A protein surface made of short strands and loops poses a double chemical problem. Its nonpolar side chains favor burial, but covering them also takes water away from nearby backbone groups and charges, which then need new partners. The surface studied here belonged to DnaJ homolog subfamily C member 13 from Culex pipiens, and the binder was a nanobody. All structures and outcomes below were computed, and none was tested at the bench.

Target sequence: MASATAASAASGARENVDLECFLVTKHSWKGKYKRIFSIGSTGVSTYNLDKFDLTNRWQYNEVVSVLPNKSGNTAYEFVLNLRKDKKVDTIKLSSEYRSEILTSLLKYYKEFSDKPKHITVRTGSA

Starting nanobody: QVQLVESGGGLVQAGGSLRLSCAASGSIFGPIFRGWYRQAPGKQRELVAAILAGGRIIYADSVKGRFTLSRDNAKNTVYLQMNSLKPEDTAVYYCNVRGRRDYWGQGTQVTVSS

Predicted starting complex, target first:
């Protein structure tokens, strides 16, 4: 009994819970793709819209910066800079919910990051 | 075990309306998506409308302004009101809830005649 209880506690590794989700468009050289952008308890995730498969997941310690595009013609765009292993990736997204995404990401990053660091988050110019 | 039961499909003339219902038989823990997909013969399954985690509702561009997604929490039911139906809306409509598990209804046929 005591051994099983301790094993259950030890086996209760942190599991991601998706807390807020948003429709976004991912911009790549091959085209534009609709995705669900999820802000969760361990990091951020993207899912394809058609099959709802996980397409990417990053832990909060892999997020380098989240920057709105300052251009007026790209008011819904933002850039997610990520570090995984030794590679730094840049993901360009757009959403009518850009302000909410940036606000929520900063909130949950601060709440759930193990070693919070300064992360550059800007909502863009009015 | 959760089951999703769709109802409300059928045959309707172009310009008409239908209301689809999706009732869940139990609680679904932590859903990221509750909504509807559709699949016409020879085409890929596509999103129609959904309620996302956090409560936001999204619609496919092809149905915006004509379809309305709503819910009744007391009945644990999601509704899709489909107005101004077109022949291109003809498809099997599937209720889908995604969270820790992925639940699908059996599908309900909607046929819009010209």
């Amino acid at each position: 009994m005591a051994s099983a209880t301790a094993a259950s506690a030890a086996s209760g590794a942190r599991e991601n819970v998706d807390l807020e989700c948003f429709l976004v468009t991912k911009h790549s050289w091959k085209g534009k793709y609709k995705r669900i952008f999820s802000i969760g308890s361990t990091g951020v995730s993207t899912y394809n819209l058609d099959k709802f498969d996980l397409t990417n997941r990053w832990q909060y310690n892999e997020v380098v910066s989240v920057l709105p595009n300052k251009s007026g013609n790209t008011a819904y765009e933002f850039v997610l800079n990520l570090r995984k292993d030794k590679k730094v990736d840049t993901i360009k997204l757009s959403s009518e919910y850009r302000s909410e995404i940036l606000t929520s990401l900063l909130k949950y990053y601060k709440e759930f990051s193990d070693k919070p660091k300064h992360i550059t988050v800007r909502t863009g110019s009015a | 075990q959760v089951q999703l039961v769709e109802s409300g499909g059928g045959l309707v003339q172009a310009g008409g309306s239908l209301r689809l219902s999706c009732a869940a038989s139990g609680s679904i823990f932590g859903p990221i998506f509750r909504g509807w997909y559709r699949q016409a013969p020879g085409k890929q399954r596509e999103l129609v409308a959904a309620i996302l985690a956090g409560g936001r509702i999204i619609y496919a561009d092809s149905v915006k302004g004509r379809f309305t997604l709503s819910r009744d929490n007391a009945k644990n039911t999601v509704y899709l009101q489909m107005n101004s139906l077109k022949p291109e809306d003809t498809a099997v409509y599937y209720c889908n809830v995604r969270g820790r598990r992925d639940y699908w209804g059996q599908g309900t046929q909607v046929t819009v005649s010209s």

Numbering ran sequentially along each chain, without an antibody numbering scheme. In the starting model, the binder's CDR2 lay against a target strand: L52 packed on target C21, F22 and I36, A53 paired backbone to backbone with C21, and R56 formed a salt bridge with E20. CDR1 and CDR3 met the target's loop residue F52, while framework Y37 and L47 met target L49. Each mutant was compared with its parent, the best design up to that point. Mutations always refer to the binder.

Predicted binding to the target under R98Y was impaired. In the parent, this CDR3 arginine packed on target F52 and hydrogen-bonded to its backbone, whereas the mutant could not be placed with confidence. A tyrosine ring probably could not reproduce the reach and flexibility of arginine. The parent stayed.

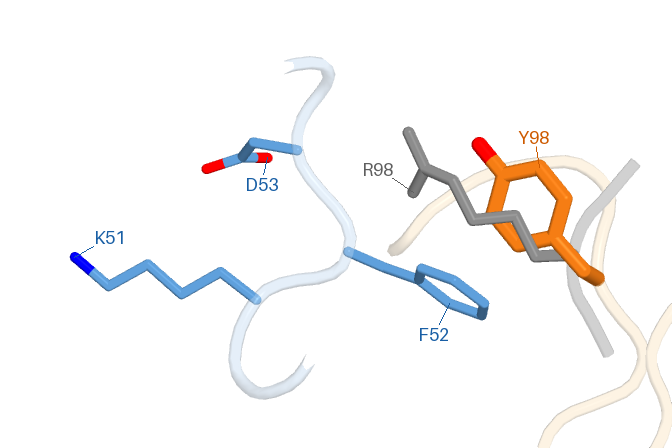
R98Y laid onto the parent's pose near target K51, F52 and D53, with the old side chain gray, the new one orange and target residues blue. Throughout, dashed lines are the polar contacts of just the one model drawn; the discussion ignores those that don't recur across predictions.

The N96T change helped binding in the model. Neither residue at this CDR3 position made steady contact with the target, but binder R98 gained a hydrogen bond to the backbone of target D50. Threonine favors extended backbones and may have steadied the base of the loop. This mutant became the parent.

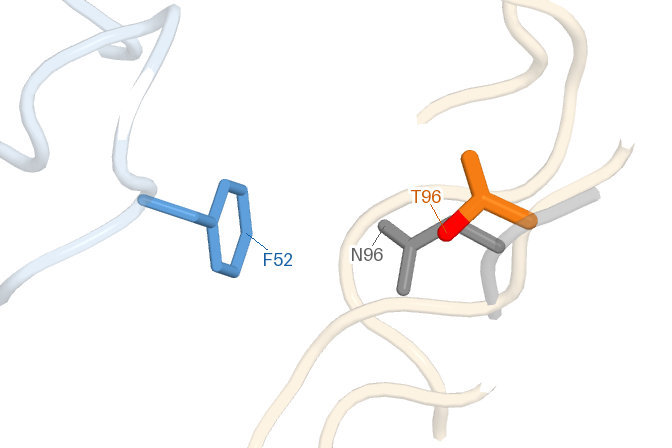
N96T beside target F52.

What I32Y+A53T+I58N did to predicted binding was weaken it greatly. In CDR1, I32 had packed on target D18, Y47 and F52; in CDR2, A53 had paired with target C21 and I58 had packed on target L23. No reliable pose remained. Added bulk or the loss of a nonpolar contact could have been responsible, but the mutations could not be judged separately, and none was kept.

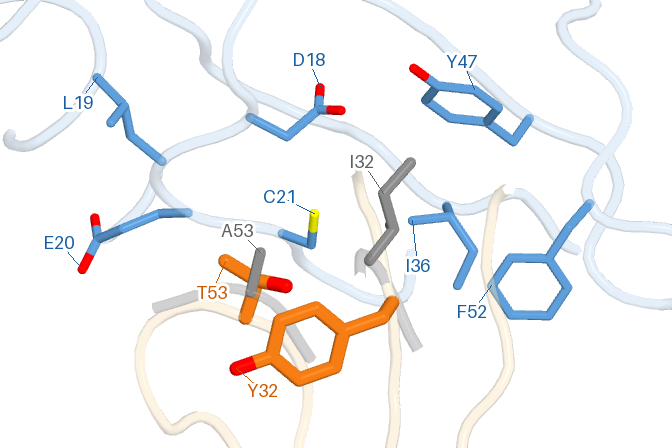
A53T and I32Y among target residues including D18, C21, Y47 and F52.

The computed outcome of A53S was a less stable complex. Serine retained alanine's backbone hydrogen bond with target C21 and also packed against that residue, so the contacts did not explain the decline. The parent was unchanged.

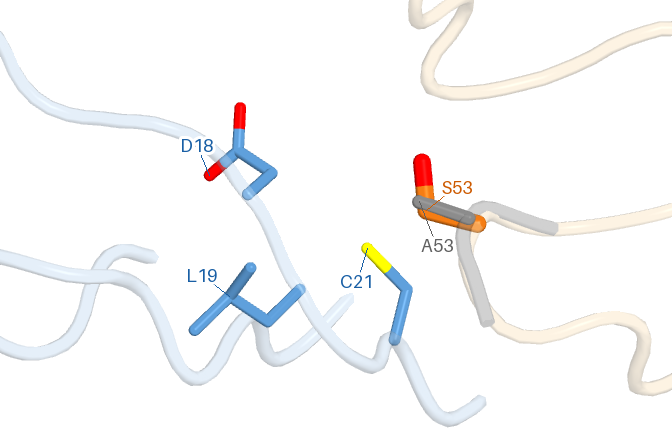
A53S near target D18, L19 and C21.

Under A50Y, predicted binding was severely impaired. The CDR2 alanine had no steady contact, and the tyrosine only grazed target L23 and L49, while binder Y37 lost its hydrogen bond to the L49 backbone. In this pose the ring seemed to disturb a neighboring contact and offer little in return. It was not retained.

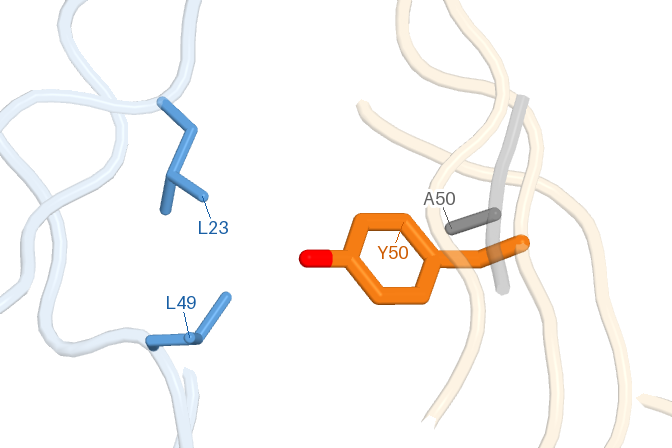
A50Y next to target L23 and L49.

The G54H change hurt modelled binding badly. This CDR2 glycine had paired with the backbone of target L19. Histidine still hydrogen-bonded there and packed on target L19 and E20, and binder R56 gained a salt bridge to target E100. However, binder L52 left target I36, A53 lost its pairing with target C21, and R98 lost its bond to target D50. A side chain here apparently pushed the loop out of place, and glycine stayed.

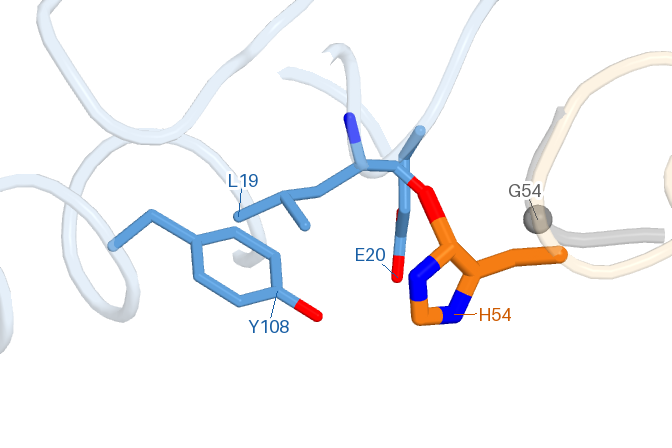
G54H with target L19, E20 and Y108.

What L52F did in the prediction was weaken binding sharply. Leucine had fitted against target C21, F22 and I36, and with phenylalanine the model found no convincing arrangement. Both are hydrophobic, which suggested that this patch was sensitive to size and shape. Leucine was kept.

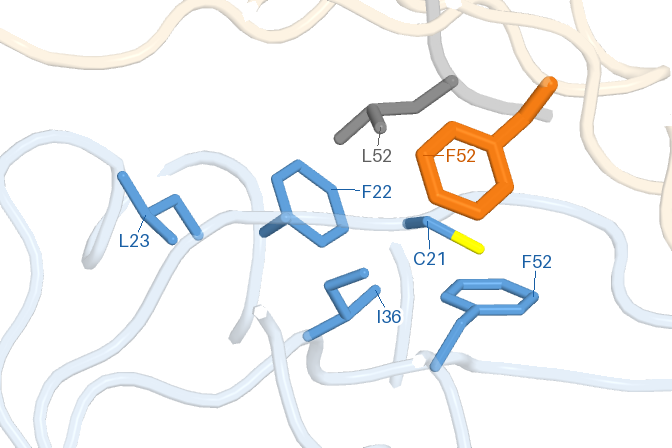
L52F facing target C21, F22, L23, I36 and F52.

The predicted outcome of R56G was a strongly destabilized complex. In this parent the arginine packed on target F22 and Y97, as its long chain and flat tip are suited to do. With glycine, the binder's position became uncertain. Removing that packing, with no other mutation to compensate, was a plausible cause, and the mutant was set aside.

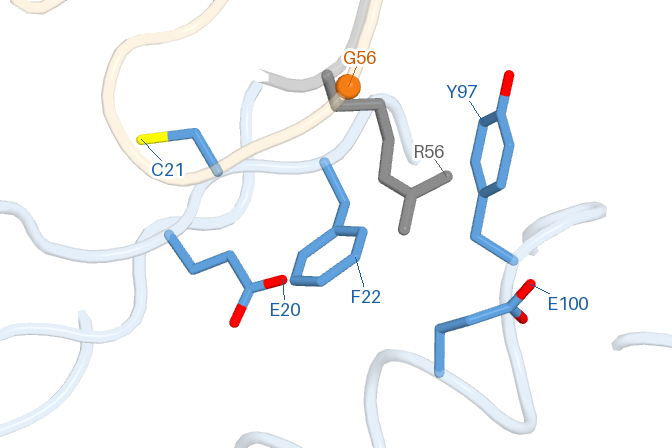
R56G laid onto the parent's pose, near target E20, F22, Y97 and E100.

Binding under R100K was predicted to be roughly preserved. The CDR3 arginine had no steady contact in this parent, while lysine packed on target E15 and formed a salt bridge with it. Exposed ion pairs compete with water and often yield little, which may have applied here. The parent stood.

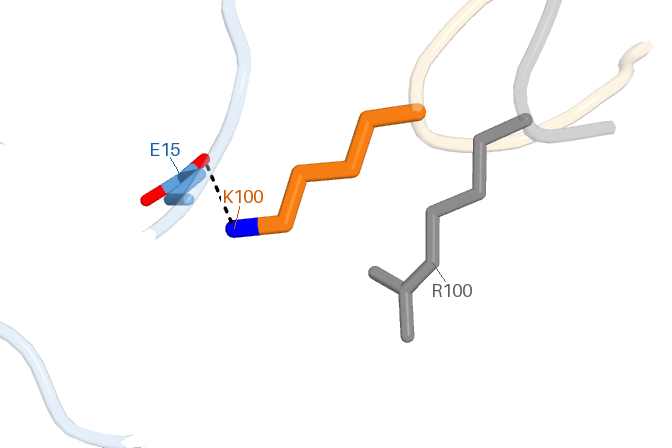
R100K and target E15.

The P31I change helped predicted binding. Neither proline nor isoleucine at this CDR1 position touched the target steadily, so direct contacts offered no explanation. Replacing proline frees the backbone, and that may have let neighboring binder residues settle better. The new parent carried N96T+P31I.

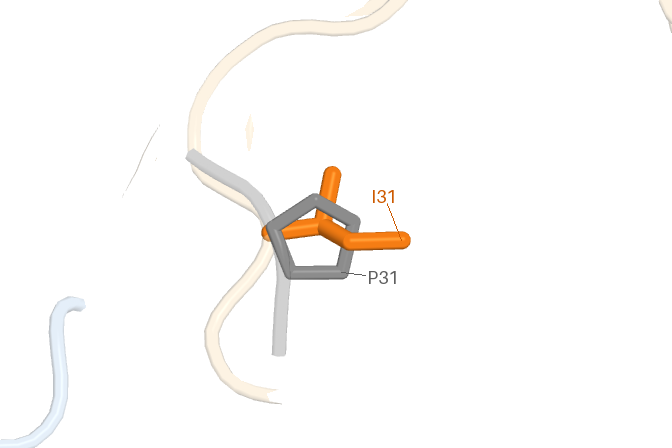
P31I, with no target residue close enough to be drawn.

What I32F+R56Y+T96N did to computed binding was weaken it markedly. The mutant put rings in place of I32, which had packed on target D18, Y47 and F52, and R56, which had packed on target F22 and Y97. It also reversed the earlier N96T. No trustworthy pose emerged, the blame could not be divided, and the parent remained.

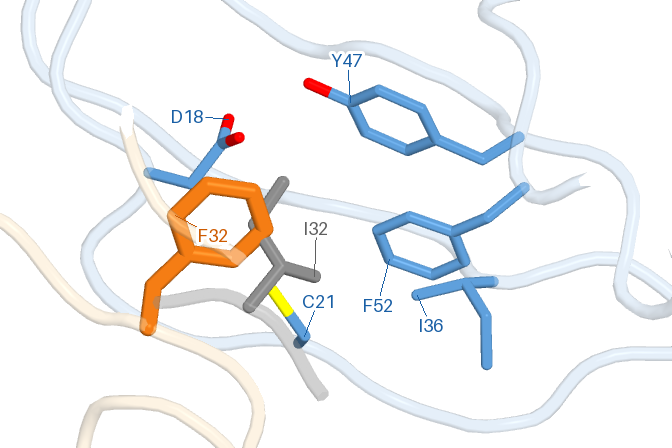
I32F near target D18, C21, I36, Y47 and F52.

The outcome of A50Y on this parent was a much less stable predicted complex. Where alanine had made no steady contact, tyrosine again just brushed target L23 and L49. Binder Y37 lost its bond to the L49 backbone, and binder K64 lost a salt bridge with target E96. P31I had evidently not made the ring easier to accommodate, and the mutant was dropped.

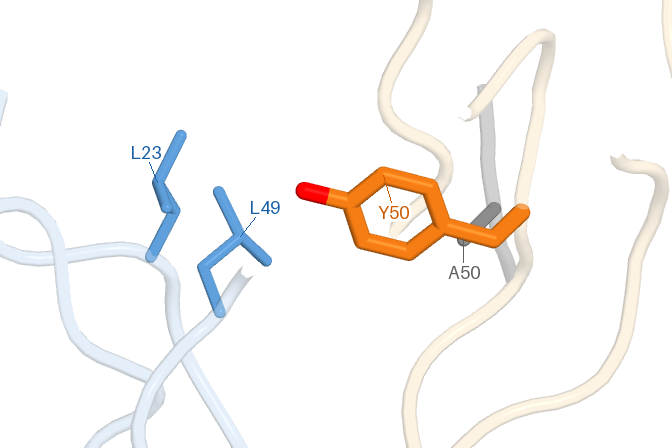
A50Y beside target L23 and L49.

Modelled binding under A53S was impaired on this parent too. The backbone pairing with target C21 survived, and serine added a hydrogen bond to the backbone of target D18. Perhaps, in this pose, that bond did not repay the cost of taking the hydroxyl out of water. Alanine stayed.

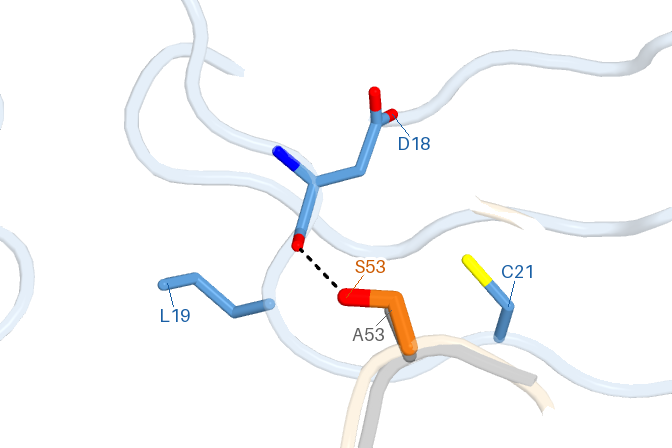
A53S with target D18, L19 and C21.

The R56Y change hurt binding in the prediction. Tyrosine kept arginine's packing on target F22 and Y97 and also reached target E100, but the salt bridge between binder K64 and target E96 disappeared. Losing a positive charge near these glutamates may have contributed. The mutation was not carried forward.

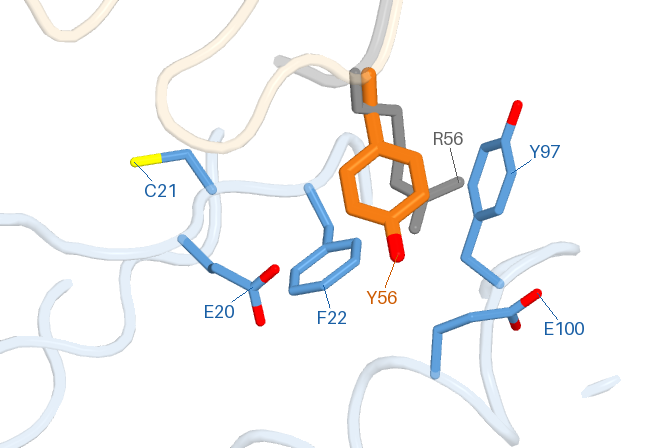
R56Y among target E20, C21, F22, Y97 and E100.

What L52W+R56L+R98W did to predicted binding was weaken it drastically. L52 had packed on target C21, F22 and I36, and R56 on target F22 and Y97. R98 had packed on target F52 and hydrogen-bonded to the backbones of target D50 and K51. The mutant could not be docked with confidence. Crowding and lost hydrogen bonds were both possible causes, though neither was isolated, and the parent was retained.

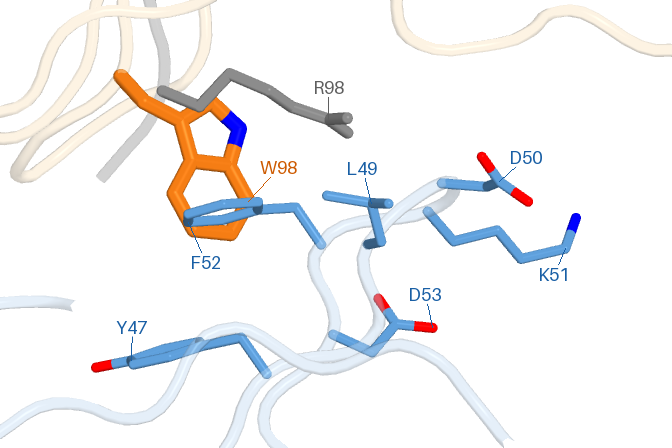
R98W laid onto the parent's pose, near target residues including D50, K51 and F52.

The computed outcome of A50Y+A53S+R56G was a more stable complex, in a shifted pose. Where A50 had lacked steady contact, Y50 hydrogen-bonded to the backbone of target L49 and packed on target F52. S53 bonded to the backbone of target C21, and binder G54 now paired with that backbone. G56 exchanged arginine's packing on target F22 and Y97 for a backbone hydrogen bond to Y97. Binder I32 gained contact with target C21, and L52 with target L23. The framework gave up its Y37 and L47 contacts with target L49 and its K64 salt bridge with target E96.

Each of these mutations had lowered predicted binding when tried alone. Together they appeared to seat CDR2 differently along the strand, in an arrangement that could use the tyrosine. No single mutation could take the credit, and all were carried into the new parent.

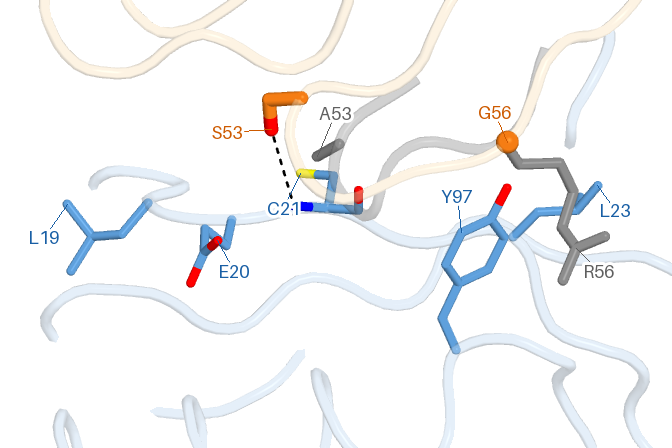
R56G and A53S, with the old binder laid onto the new pose, near target L19, E20, C21, L23 and Y97.

Predicted binding under L52R was severely impaired. Leucine now packed on target C21, F22, L23 and I36, and arginine left the model without a dependable pose. A long, charged side chain was probably a poor match for this nonpolar patch, so the parent stayed.

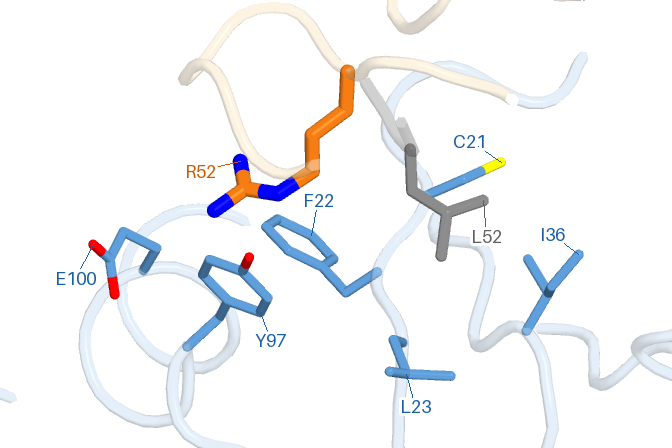
L52R near target C21, F22, L23, I36, Y97 and E100.

The best design overall was therefore P31I+A50Y+A53S+R56G+N96T. It was predicted to bind far better than the starting nanobody, with a confidently modelled interface.

Final nanobody: QVQLVESGGGLVQAGGSLRLSCAASGSIFGIIFRGWYRQAPGKQRELVAYILSGGGIIYADSVKGRFTLSRDNAKNTVYLQMNSLKPEDTAVYYCTVRGRRDYWGQGTQVTVSS

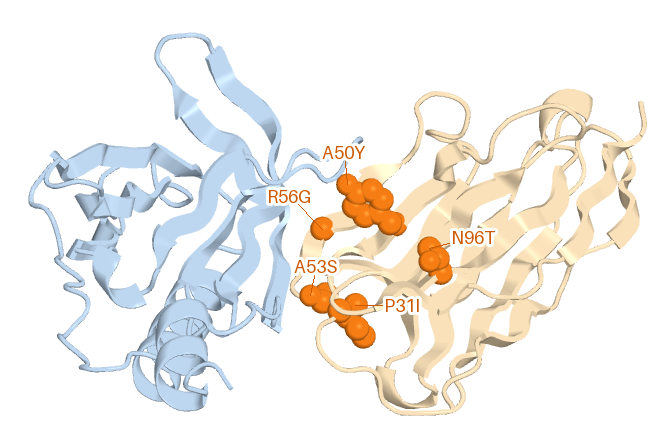
The whole final complex, with the target pale blue, the binder pale orange and the side chains that differ from the start as orange spheres.

The predictions favored a binder that satisfied the backbone of the target strand while covering the nonpolar side chains around it. In the final pose, binder S53, G54 and G55 hydrogen-bonded to the backbone of target C21, G55 also paired with L23, and G56 bonded to Y97, so this turn called for very small residues. Binder position 52 favored a medium-sized aliphatic side chain on target C21, F22, L23 and I36, flanked by I58 on target L23 and L49. Binder F29 and I32 supplied nonpolar cover around target V17, D18, L19 and C21, while the aromatic F33 and Y50 met target F52. Away from direct contact, the models preferred isoleucine at binder position 31 and threonine at 96.

The predictions argued against a ring or a charge at binder position 52 and, in the earlier pose, against histidine at 54 or tyrosine at 98. They gave little reason to chase an exposed salt bridge. Tyrosine at 50, serine at 53 and glycine at 56 were favored as a set, and none was favored when introduced alone.